# Mutating an antibody Fv against an AMP-dependent synthetase/ligase domain-containing protein

Target, a Pseudomonadota protein or one domain of it: MTETQAGIYTRPGDALDAAANGAGRPGPGTEVRTVDAEGRRCAAGEEGELQVRGCLLFPGFFDNAEANQAAFTPDRWYRTGDLATMDAAGNVAITGRNKDIINRGGVKFNPRDVEDLLDSHPKILQSAIVPMPDPVLGERACCFVTLRPGAVRLALEEVTEFLLQHNIAKTKLPERLVIVAEMPLTPTRKIIKGRLKLPA

Starting Fv: VH: EVQLVQSGAEVKKPGESLRISCKGSGYTDTKDYISWVRQMPGKGLEWMGRIDLEDSDINYSPSFQGHVTLSADKSISTAYLQWSSLKASDTAIYYCARENFVSPEGLESWGQGTLVTVSS VL: DIQMTQSPSSLSASVGDRVTITCRASQSFDDELNWYQQKPGKAPKLLIYATSYLQSGVPSRFSGRLSGTDFTLTISSLQPEDFATYYCQQDDGYTETFGQGTKVEIK

Folding the sequences together gives this model.
Amino acid sequence: MTETQAGIYTRPGDALDAAANGAGRPGPGTEVRTVDAEGRRCAAGEEGELQVRGCLLFPGFFDNAEANQAAFTPDRWYRTGDLATMDAAGNVAITGRNKDIINRGGVKFNPRDVEDLLDSHPKILQSAIVPMPDPVLGERACCFVTLRPGAVRLALEEVTEFLLQHNIAKTKLPERLVIVAEMPLTPTRKIIKGRLKLPA
Amino acid sequence: EVQLVQSGAEVKKPGESLRISCKGSGYTDTKDYISWVRQMPGKGLEWMGRIDLEDSDINYSPSFQGHVTLSADKSISTAYLQWSSLKASDTAIYYCARENFVSPEGLESWGQGTLVTVSS
Amino acid sequence: DIQMTQSPSSLSASVGDRVTITCRASQSFDDELNWYQQKPGKAPKLLIYATSYLQSGVPSRFSGRLSGTDFTLTISSLQPEDFATYYCQQDDGYTETFGQGTKVEIK
């Protein structure tokens, strides 16, 4: 917990875990919601952007209207930038970051499930999937991997075949594979996707 | 031990071009980013962007995108910050700073700074 | 873009005082929050990286932590050499942003 608290306590989900109520729920005086791309409240179990409101949050950035407009909705919900689900009881589970969502021709997906599955591939040590700009679709999925010791090659087709065998939807398949010697990592060993360099 | 040595102070007029340099020594590998940081007189630090010395991959701050150009020459371990047309508001101290691309632990090493003065 | 807000912008303190400086981010990000010290006429110096890890050679009186939505830098017993300006800085993997700074002055 200490390393996790030290490393990732910028996220509202981590702040919620630190709240006194102890059930993955916000403490008294704090409200949470998940919203879709249109700003409508998500149904129970539906993934959306986590937003927070309450008296325990800071009221805004000092003398910075642009930062306040970026950070808050017009009705004063703080935009966390995290993706989450809420169950019917109000429990919150963080499922990713909005910046990591891949929008392939209007079909949005969180790459986390694909990455978790790829980590079980016999040749793959680590995986990270990022959006790659595309003039037709807007974005396509680019998969970065490090190889396990003893593996020297991996083809995109091996990766997509593996994912299809494990029932990953065709729209979530990577369309580019990049093998790297090492991943950029935080001190807590999280992959830093923003430092991954898209191929030409 | 990594050391970063920046080019000397510059006095320029508005509209002139300028390129300043940041030369590194003591590197242990080629996985270094060089960031450029502006500090206007009496003001705080502003991150301008960073460049990978190995392959010249660049990330700009949105505030500086299109206003400056970063470049590098890995054969001499040197990063550059360049303006095509200086403005008086570019008067500042410009620092370069180094971090590791793969295992980032902040901006660990800093150059001494280059004072750029732009006045009519 | 992520914005960083430090508070206070300045403070006066005496040798031996406990000093706390706060930094808030406008959006969530990975754990790449760093703290720097800058003395007049000098380049900044890294003190703390990844919220709470002390850089080599930094005295143990410096500490960093996340509490709620706030990152804090604490100096447990202020020394004469600690009078400086302190900056937080975050790196979201794509870009980096500094806070506006907190000047710590001798009382």

Binder residues carry the prefix H: (heavy chain) or L: (light chain), target residues carry none, and numbering is sequential along each chain. In the starting model, the heavy chain meets the target's E182–K197 stretch. H:E99 and L:D91 form salt bridges with R195, while H:D52 and H:D55 pair with K197. The light chain also covers P187 and reaches Y78, T80 and R97.

All structures and effects described here come from computational prediction, not measurement.

## 1. L:S52→N

Predicted affinity is essentially unchanged by L:S52→N. Neither serine nor asparagine makes a lasting target contact from this CDR-L2 position. L:Q3 gains a hydrogen bond to N64 without evident benefit, and the starting sequence remains the best design so far.

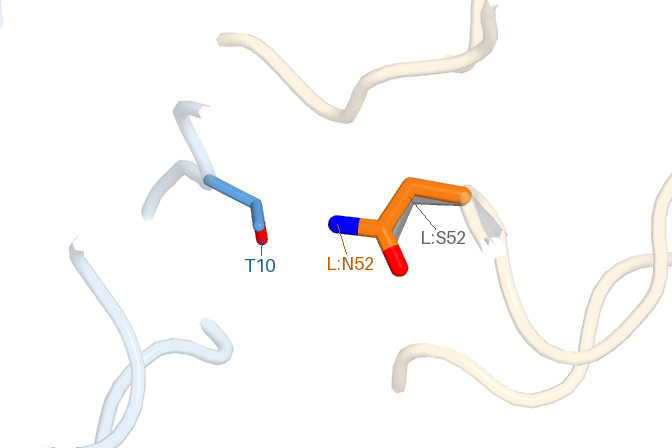
L:S52→N near T10, with the old binder overlaid on the new pose, the old side chain gray, the new one orange and the target blue. Each close-up shows one of several predicted models, with close polar atoms joined by dashes; some don't hold up in repeat predictions, and the text doesn't count them.

## 2. L:Y49→Q

L:Y49→Q is strongly disfavored by the calculation. This framework tyrosine rests against P187, and the mutant cannot be placed reliably on the target. Aromatic rings stack well on proline, so glutamine probably removes a useful surface. Tyrosine stays.

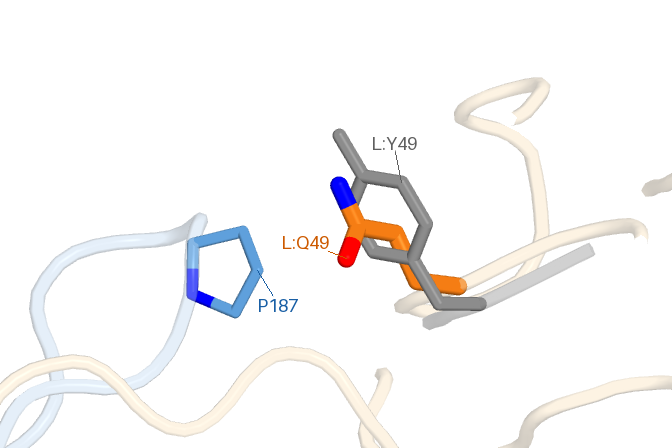
L:Y49→Q beside P187.

## 3. H:F101→Q

With H:F101→Q, predicted affinity is higher. The CDR-H3 phenylalanine lies against R195 and K197; glutamine gives up that packing but keeps the backbone hydrogen bond to R195. L:A25 also loses its hydrogen bond to Y78. These losses do not explain the gain, although a polar side chain may suit such charged surroundings. The mutant becomes the best design so far.

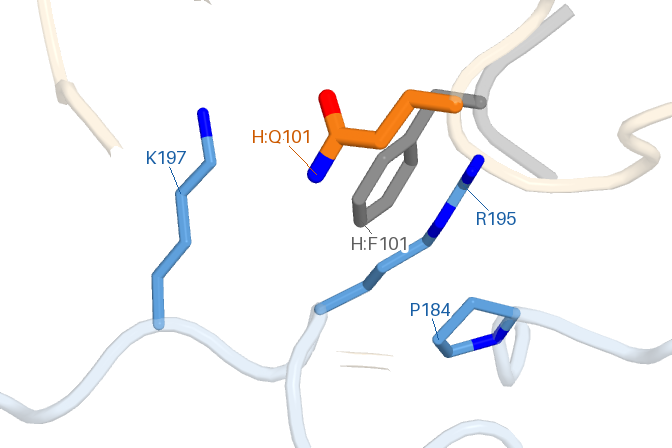
H:F101→Q with P184, R195 and K197.

## 4. H:D52→E

H:D52→E lowers predicted affinity. In CDR-H2, glutamate preserves the salt bridge to K197 but not aspartate's close packing with it, and L:T69 loses contact with Y78. Since the charge is the same, the longer side chain may simply fit less well. Aspartate is retained.

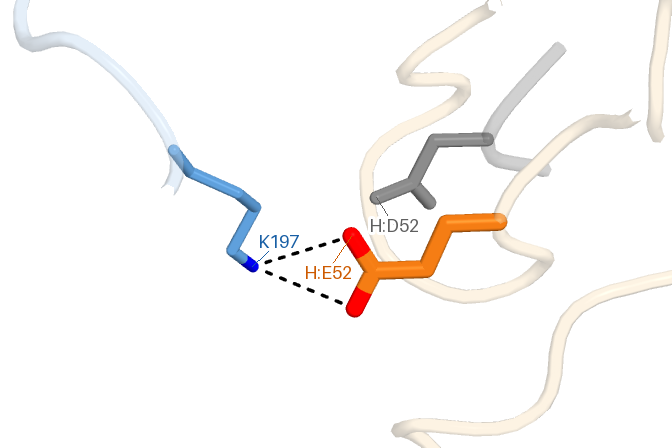
H:D52→E next to K197.

## 5. H:D55→L + H:Q101→V + H:V102→G + L:T51→A

Predicted affinity is much lower for H:D55→L + H:Q101→V + H:V102→G + L:T51→A, and no dependable pose emerges. Leucine cannot reproduce the H:D55 salt bridge to K197, and glycine removes the side chain that touches E182 and P184. H:Q101 bonds to R195 through its backbone, while L:T51 has no persistent contact. The individual effects cannot be separated, and the set is discarded.

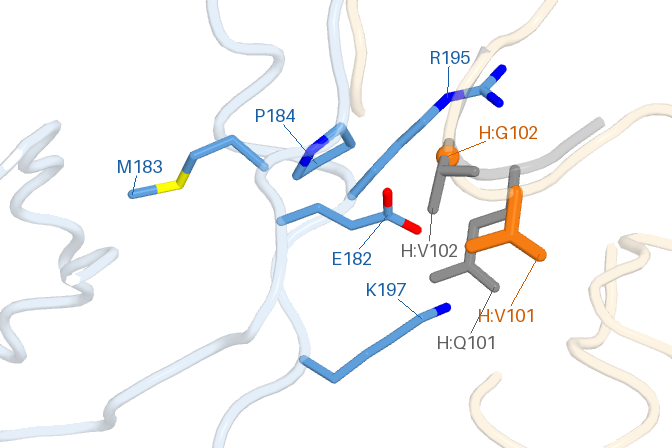
H:V102→G and H:Q101→V with E182, M183, P184, R195 and K197.

## 6. H:S103→D

The calculation disfavors H:S103→D. Both residues only graze L185 from CDR-H3, and H:D52 loses its packing against K197. The contacts offer no clear cause, though a carboxylate may be poorly accommodated beside leucine. Serine is kept.

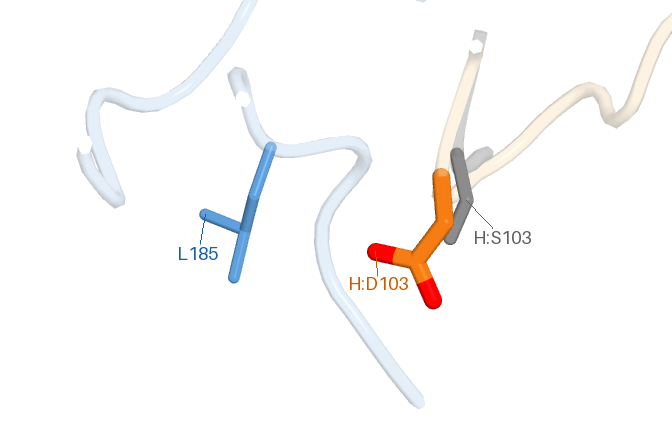
H:S103→D near L185.

## 7. L:D30→Q

L:D30→Q raises predicted affinity. The CDR-L1 aspartate forms salt bridges with R97 and K190, whereas glutamine lightly touches these residues along with D82, I94 and G96. L:S28 gains a hydrogen bond to D82, while H:D52 and L:S26 lose packing with K197 and A67, respectively. A neutral amide may better suit a patch containing acidic D82 as well as basic residues. This is now the best design so far.

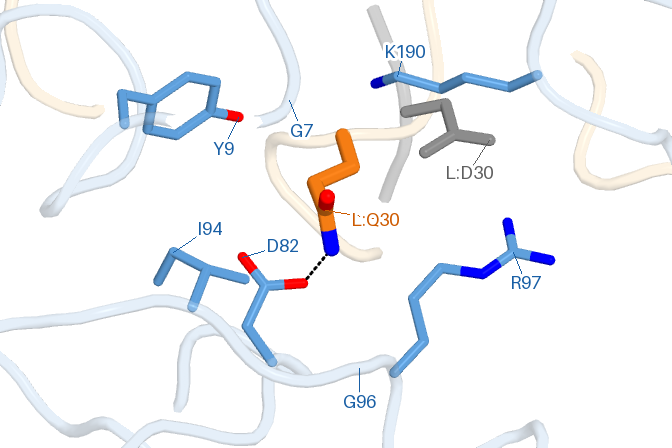
L:D30→Q among G7, Y9, D82, I94, G96, R97 and K190.

## 8. H:D55→L + H:Q101→V + H:V102→A + L:Q30→D

The combination H:D55→L + H:Q101→V + H:V102→A + L:Q30→D is heavily disfavored by the calculation, and its placement is uncertain. It removes a charge partner of K197, shortens the side chain against E182 and reverses round 7. H:D55→L and H:Q101→V also appear in round 5, but neither is tested alone. Nothing is carried forward.

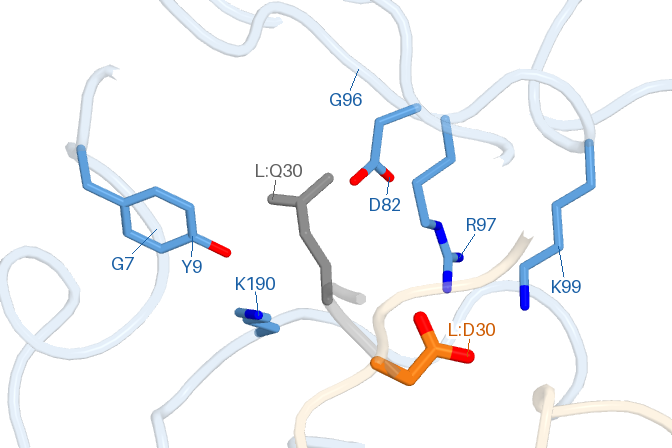
L:Q30→D with G7, Y9, D82, G96, R97, K99 and K190, the variant overlaid on the earlier design's pose.

## 9. H:P104→A

Predicted affinity falls sharply with H:P104→A. The CDR-H3 proline sits against I192 and R195. Alanine loses these contacts and, having a backbone NH that proline lacks, forms a main-chain hydrogen bond with L185. In this sequence, that bond apparently does not make up for the ring's packing or rigidity. The mutation is not kept.

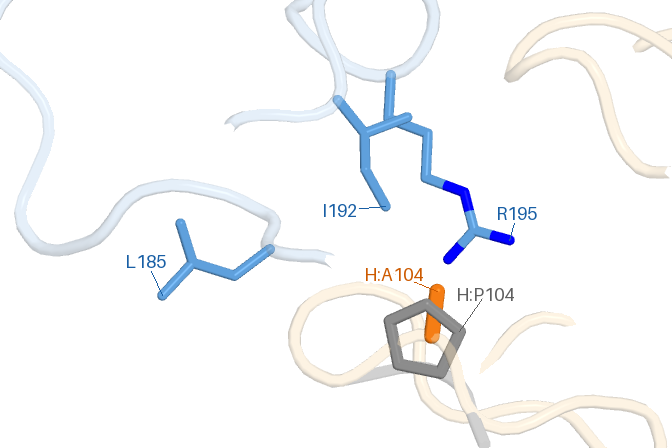
H:P104→A with L185, I192 and R195.

## 10. L:E32→V

L:E32→V gives much lower predicted affinity. The CDR-L1 glutamate contacts T186 and hydrogen-bonds to T188; valine cannot make that bond and only brushes T186. The pose moves, with L:Y53 replacing L:Y49 against P187 and L:G93 gaining a main-chain hydrogen bond with R195. Losing the polar contact may unsettle this particular arrangement. The round 7 sequence remains the best design so far.

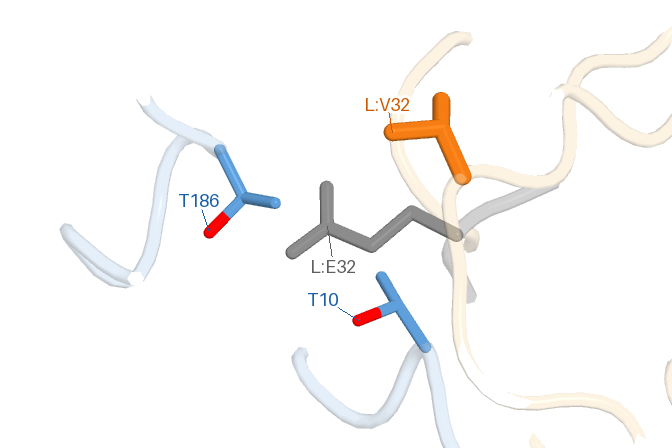
L:E32→V with T10 and T186, the old binder overlaid on the new pose.

## 11. H:Y33→K

The calculation strongly disfavors H:Y33→K and finds no trustworthy pose. The CDR-H1 tyrosine lies against R195. Lysine would replace an aromatic surface suited to arginine with a repelling positive charge, a plausible reason for the drop. Tyrosine is retained.

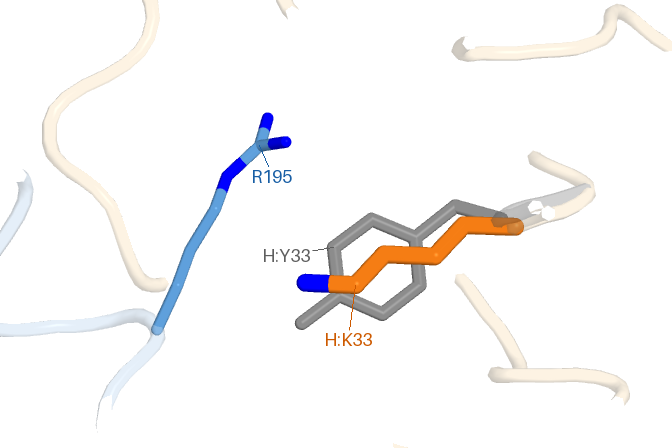
H:Y33→K beside R195, the variant overlaid on the earlier design's pose.

## 12. H:Q101→E + H:S103→P + H:P104→A + L:Y94→V

For H:Q101→E + H:S103→P + H:P104→A + L:Y94→V, predicted affinity is far lower and the binding mode is unresolved. Moving the proline and adding a charge could reshape CDR-H3 where it meets L185, I192 and R195. In CDR-L3, the tyrosine ring that covers G194 is also removed. No single cause can be assigned, and the variant is dropped.

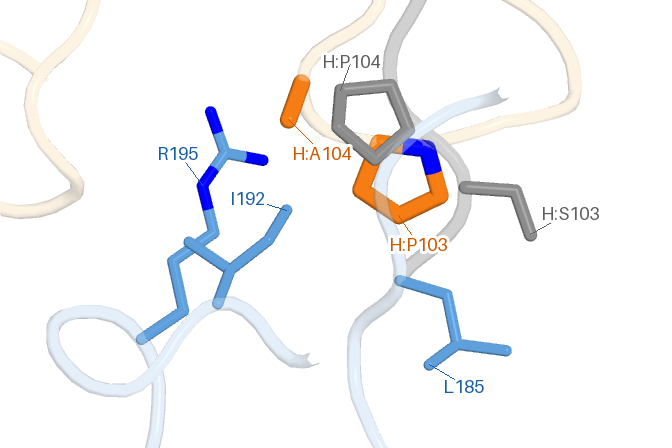
H:P104→A and H:S103→P with L185, I192 and R195, the variant overlaid on the earlier design's pose.

## 13. H:D32→F + H:V102→M + H:P104→A + L:E32→V

H:D32→F + H:V102→M + H:P104→A + L:E32→V is favored by the calculation. Methionine extends the contact at H:102 from E182 to M183 and P184, keeping the main-chain bond with L185. H:A104 only skims L185–P187, I192 and R195, while L:V32 rests against T186 without the T188 bond. Neither residue at H:32 makes a sustained contact. Elsewhere, L:Q30 gains packing with R97, L:Y53 with P187, and L:D92 gains a backbone hydrogen bond to R97.

H:P104→A and L:E32→V are each strongly disfavored alone, so their effects evidently depend on the surrounding sequence. The gain belongs to the whole set, which is carried into the new best design so far.

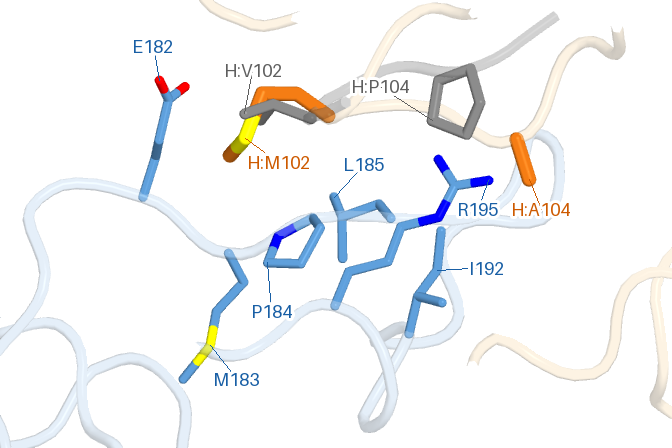
H:V102→M and H:P104→A with E182–L185, I192 and R195.

## 14. H:M102→L

Predicted affinity is lower with H:M102→L. Leucine keeps the contacts with E182, P184 and L185 but loses M183. The pose shifts, H:A104 gains a main-chain bond with L185, and L:T69 leaves V52. The longer, unbranched methionine probably follows this target loop more closely, and it stays.

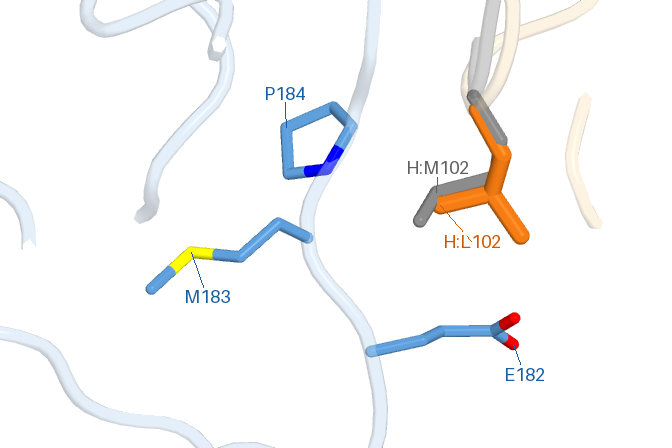
H:M102→L against E182, M183 and P184.

## 15. H:Y33→R + H:R50→Q + H:D57→N + H:S103→D

H:Y33→R + H:R50→Q + H:D57→N + H:S103→D greatly reduces predicted affinity, leaving no reliable pose. H:R50→Q removes a positive charge near R195, but H:Y33→R introduces another. The acid beside K197 is neutralized, and H:S103, whose backbone now bonds to R195, is replaced. The result agrees with rounds 6 and 11 without isolating a cause. None of the mutations is adopted.

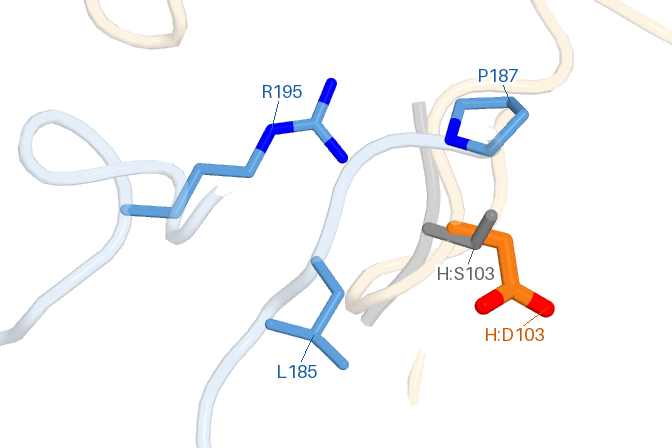
H:S103→D with L185, P187 and R195, the variant overlaid on the earlier design's pose.

## 16. H:N100→D + H:M102→L + L:Q30→D + L:T51→V

The calculation weighs heavily against H:N100→D + H:M102→L + L:Q30→D + L:T51→V. H:D100 keeps the backbone bond to R195, H:L102 again misses M183, and L:V51 newly touches T10. Before mutation, L:Q30 hydrogen-bonds to D82, K190 and the G96 backbone and lies against I94 and R97. Aspartate instead forms salt bridges with R97 and K99, close to the like-charged target residue D100.

In the altered pose, L:L66 meets Y9, but L:R24 and L:A25 lose Y78 and L:Q27 loses K99. This disruption of CDR-L1 may contribute to the drop, and the set is rejected.

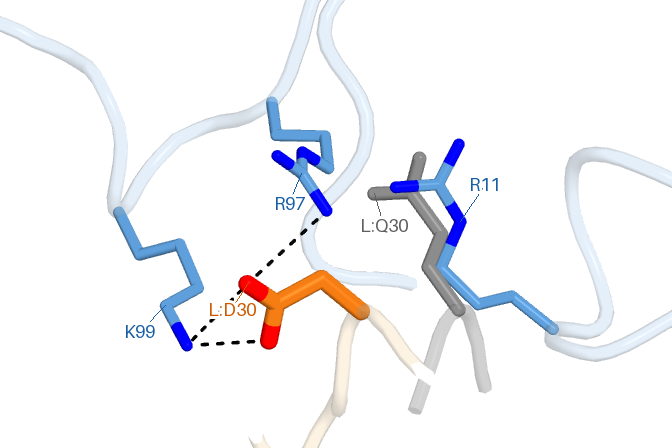
L:Q30→D with R11, R97 and K99, the old binder overlaid on the new pose.

## 17. L:A50→P

L:A50→P makes predicted affinity much lower. Proline keeps alanine's contact with P187 and adds Y9, while L:F71 reaches T10. The binder shifts, however, and L:R24, L:A25 and L:Q27 lose the same contacts as in round 16. A constrained CDR-L2 backbone may force this repositioning. Alanine is kept.

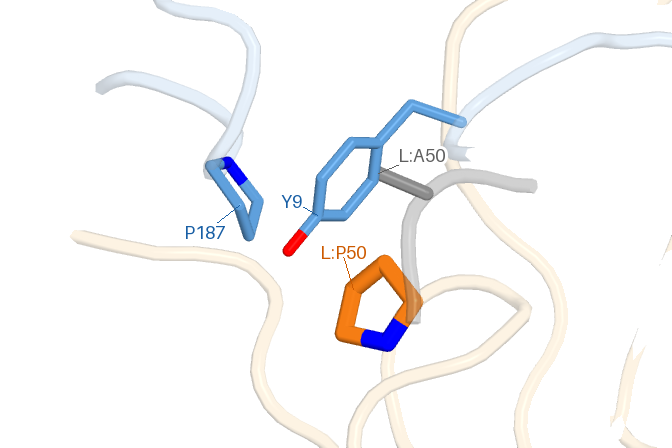
L:A50→P with Y9 and P187.

## The final design

The round 13 sequence is the best overall: VH: EVQLVQSGAEVKKPGESLRISCKGSGYTDTKFYISWVRQMPGKGLEWMGRIDLEDSDINYSPSFQGHVTLSADKSISTAYLQWSSLKASDTAIYYCARENQMSAEGLESWGQGTLVTVSS VL: DIQMTQSPSSLSASVGDRVTITCRASQSFQDVLNWYQQKPGKAPKLLIYATSYLQSGVPSRFSGRLSGTDFTLTISSLQPEDFATYYCQQDDGYTETFGQGTKVEIK

It differs from the start by H:D32→F + H:F101→Q + H:V102→M + H:P104→A + L:D30→Q + L:E32→V. Its predicted affinity is much higher, and its interface is modelled with confidence.

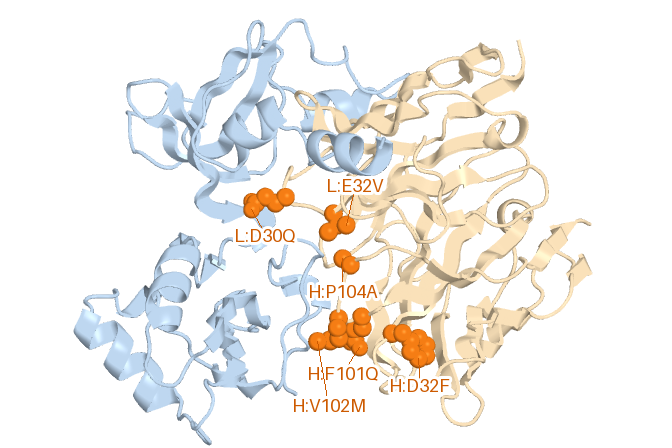
The final complex, with the target pale blue, the binder pale orange and side chains that differ from the start as orange spheres.

## What the predictions favor

The modelled interface centers on R195, which receives salt bridges from H:E99 and L:D91, backbone hydrogen bonds from H:N100, H:Q101 and H:S103, and aromatic packing from H:Y33. Nearby K197 pairs with H:D52 and H:D55. Here the predictions favor tyrosine at H:33, glutamine over phenylalanine at H:101, and aspartate over glutamate at H:52.

The E182–P187 loop appears to suit nonpolar and aromatic surfaces: methionine over leucine at H:102, with tyrosine at L:49 and alanine at L:50 against P187. At the mixed-charge patch around D82, R97 and K190, neutral glutamine is favored over aspartate at L:30. The variants that shift pose and lose the CDR-L1 contacts with Y78 and K99 fare poorly.

The predictions argue against a positive charge at H:33, aspartate at H:103 and proline at L:50. Alanine at H:104 and valine at L:32 are favored only together, alongside H:M102 and H:F32, and should not be transferred singly.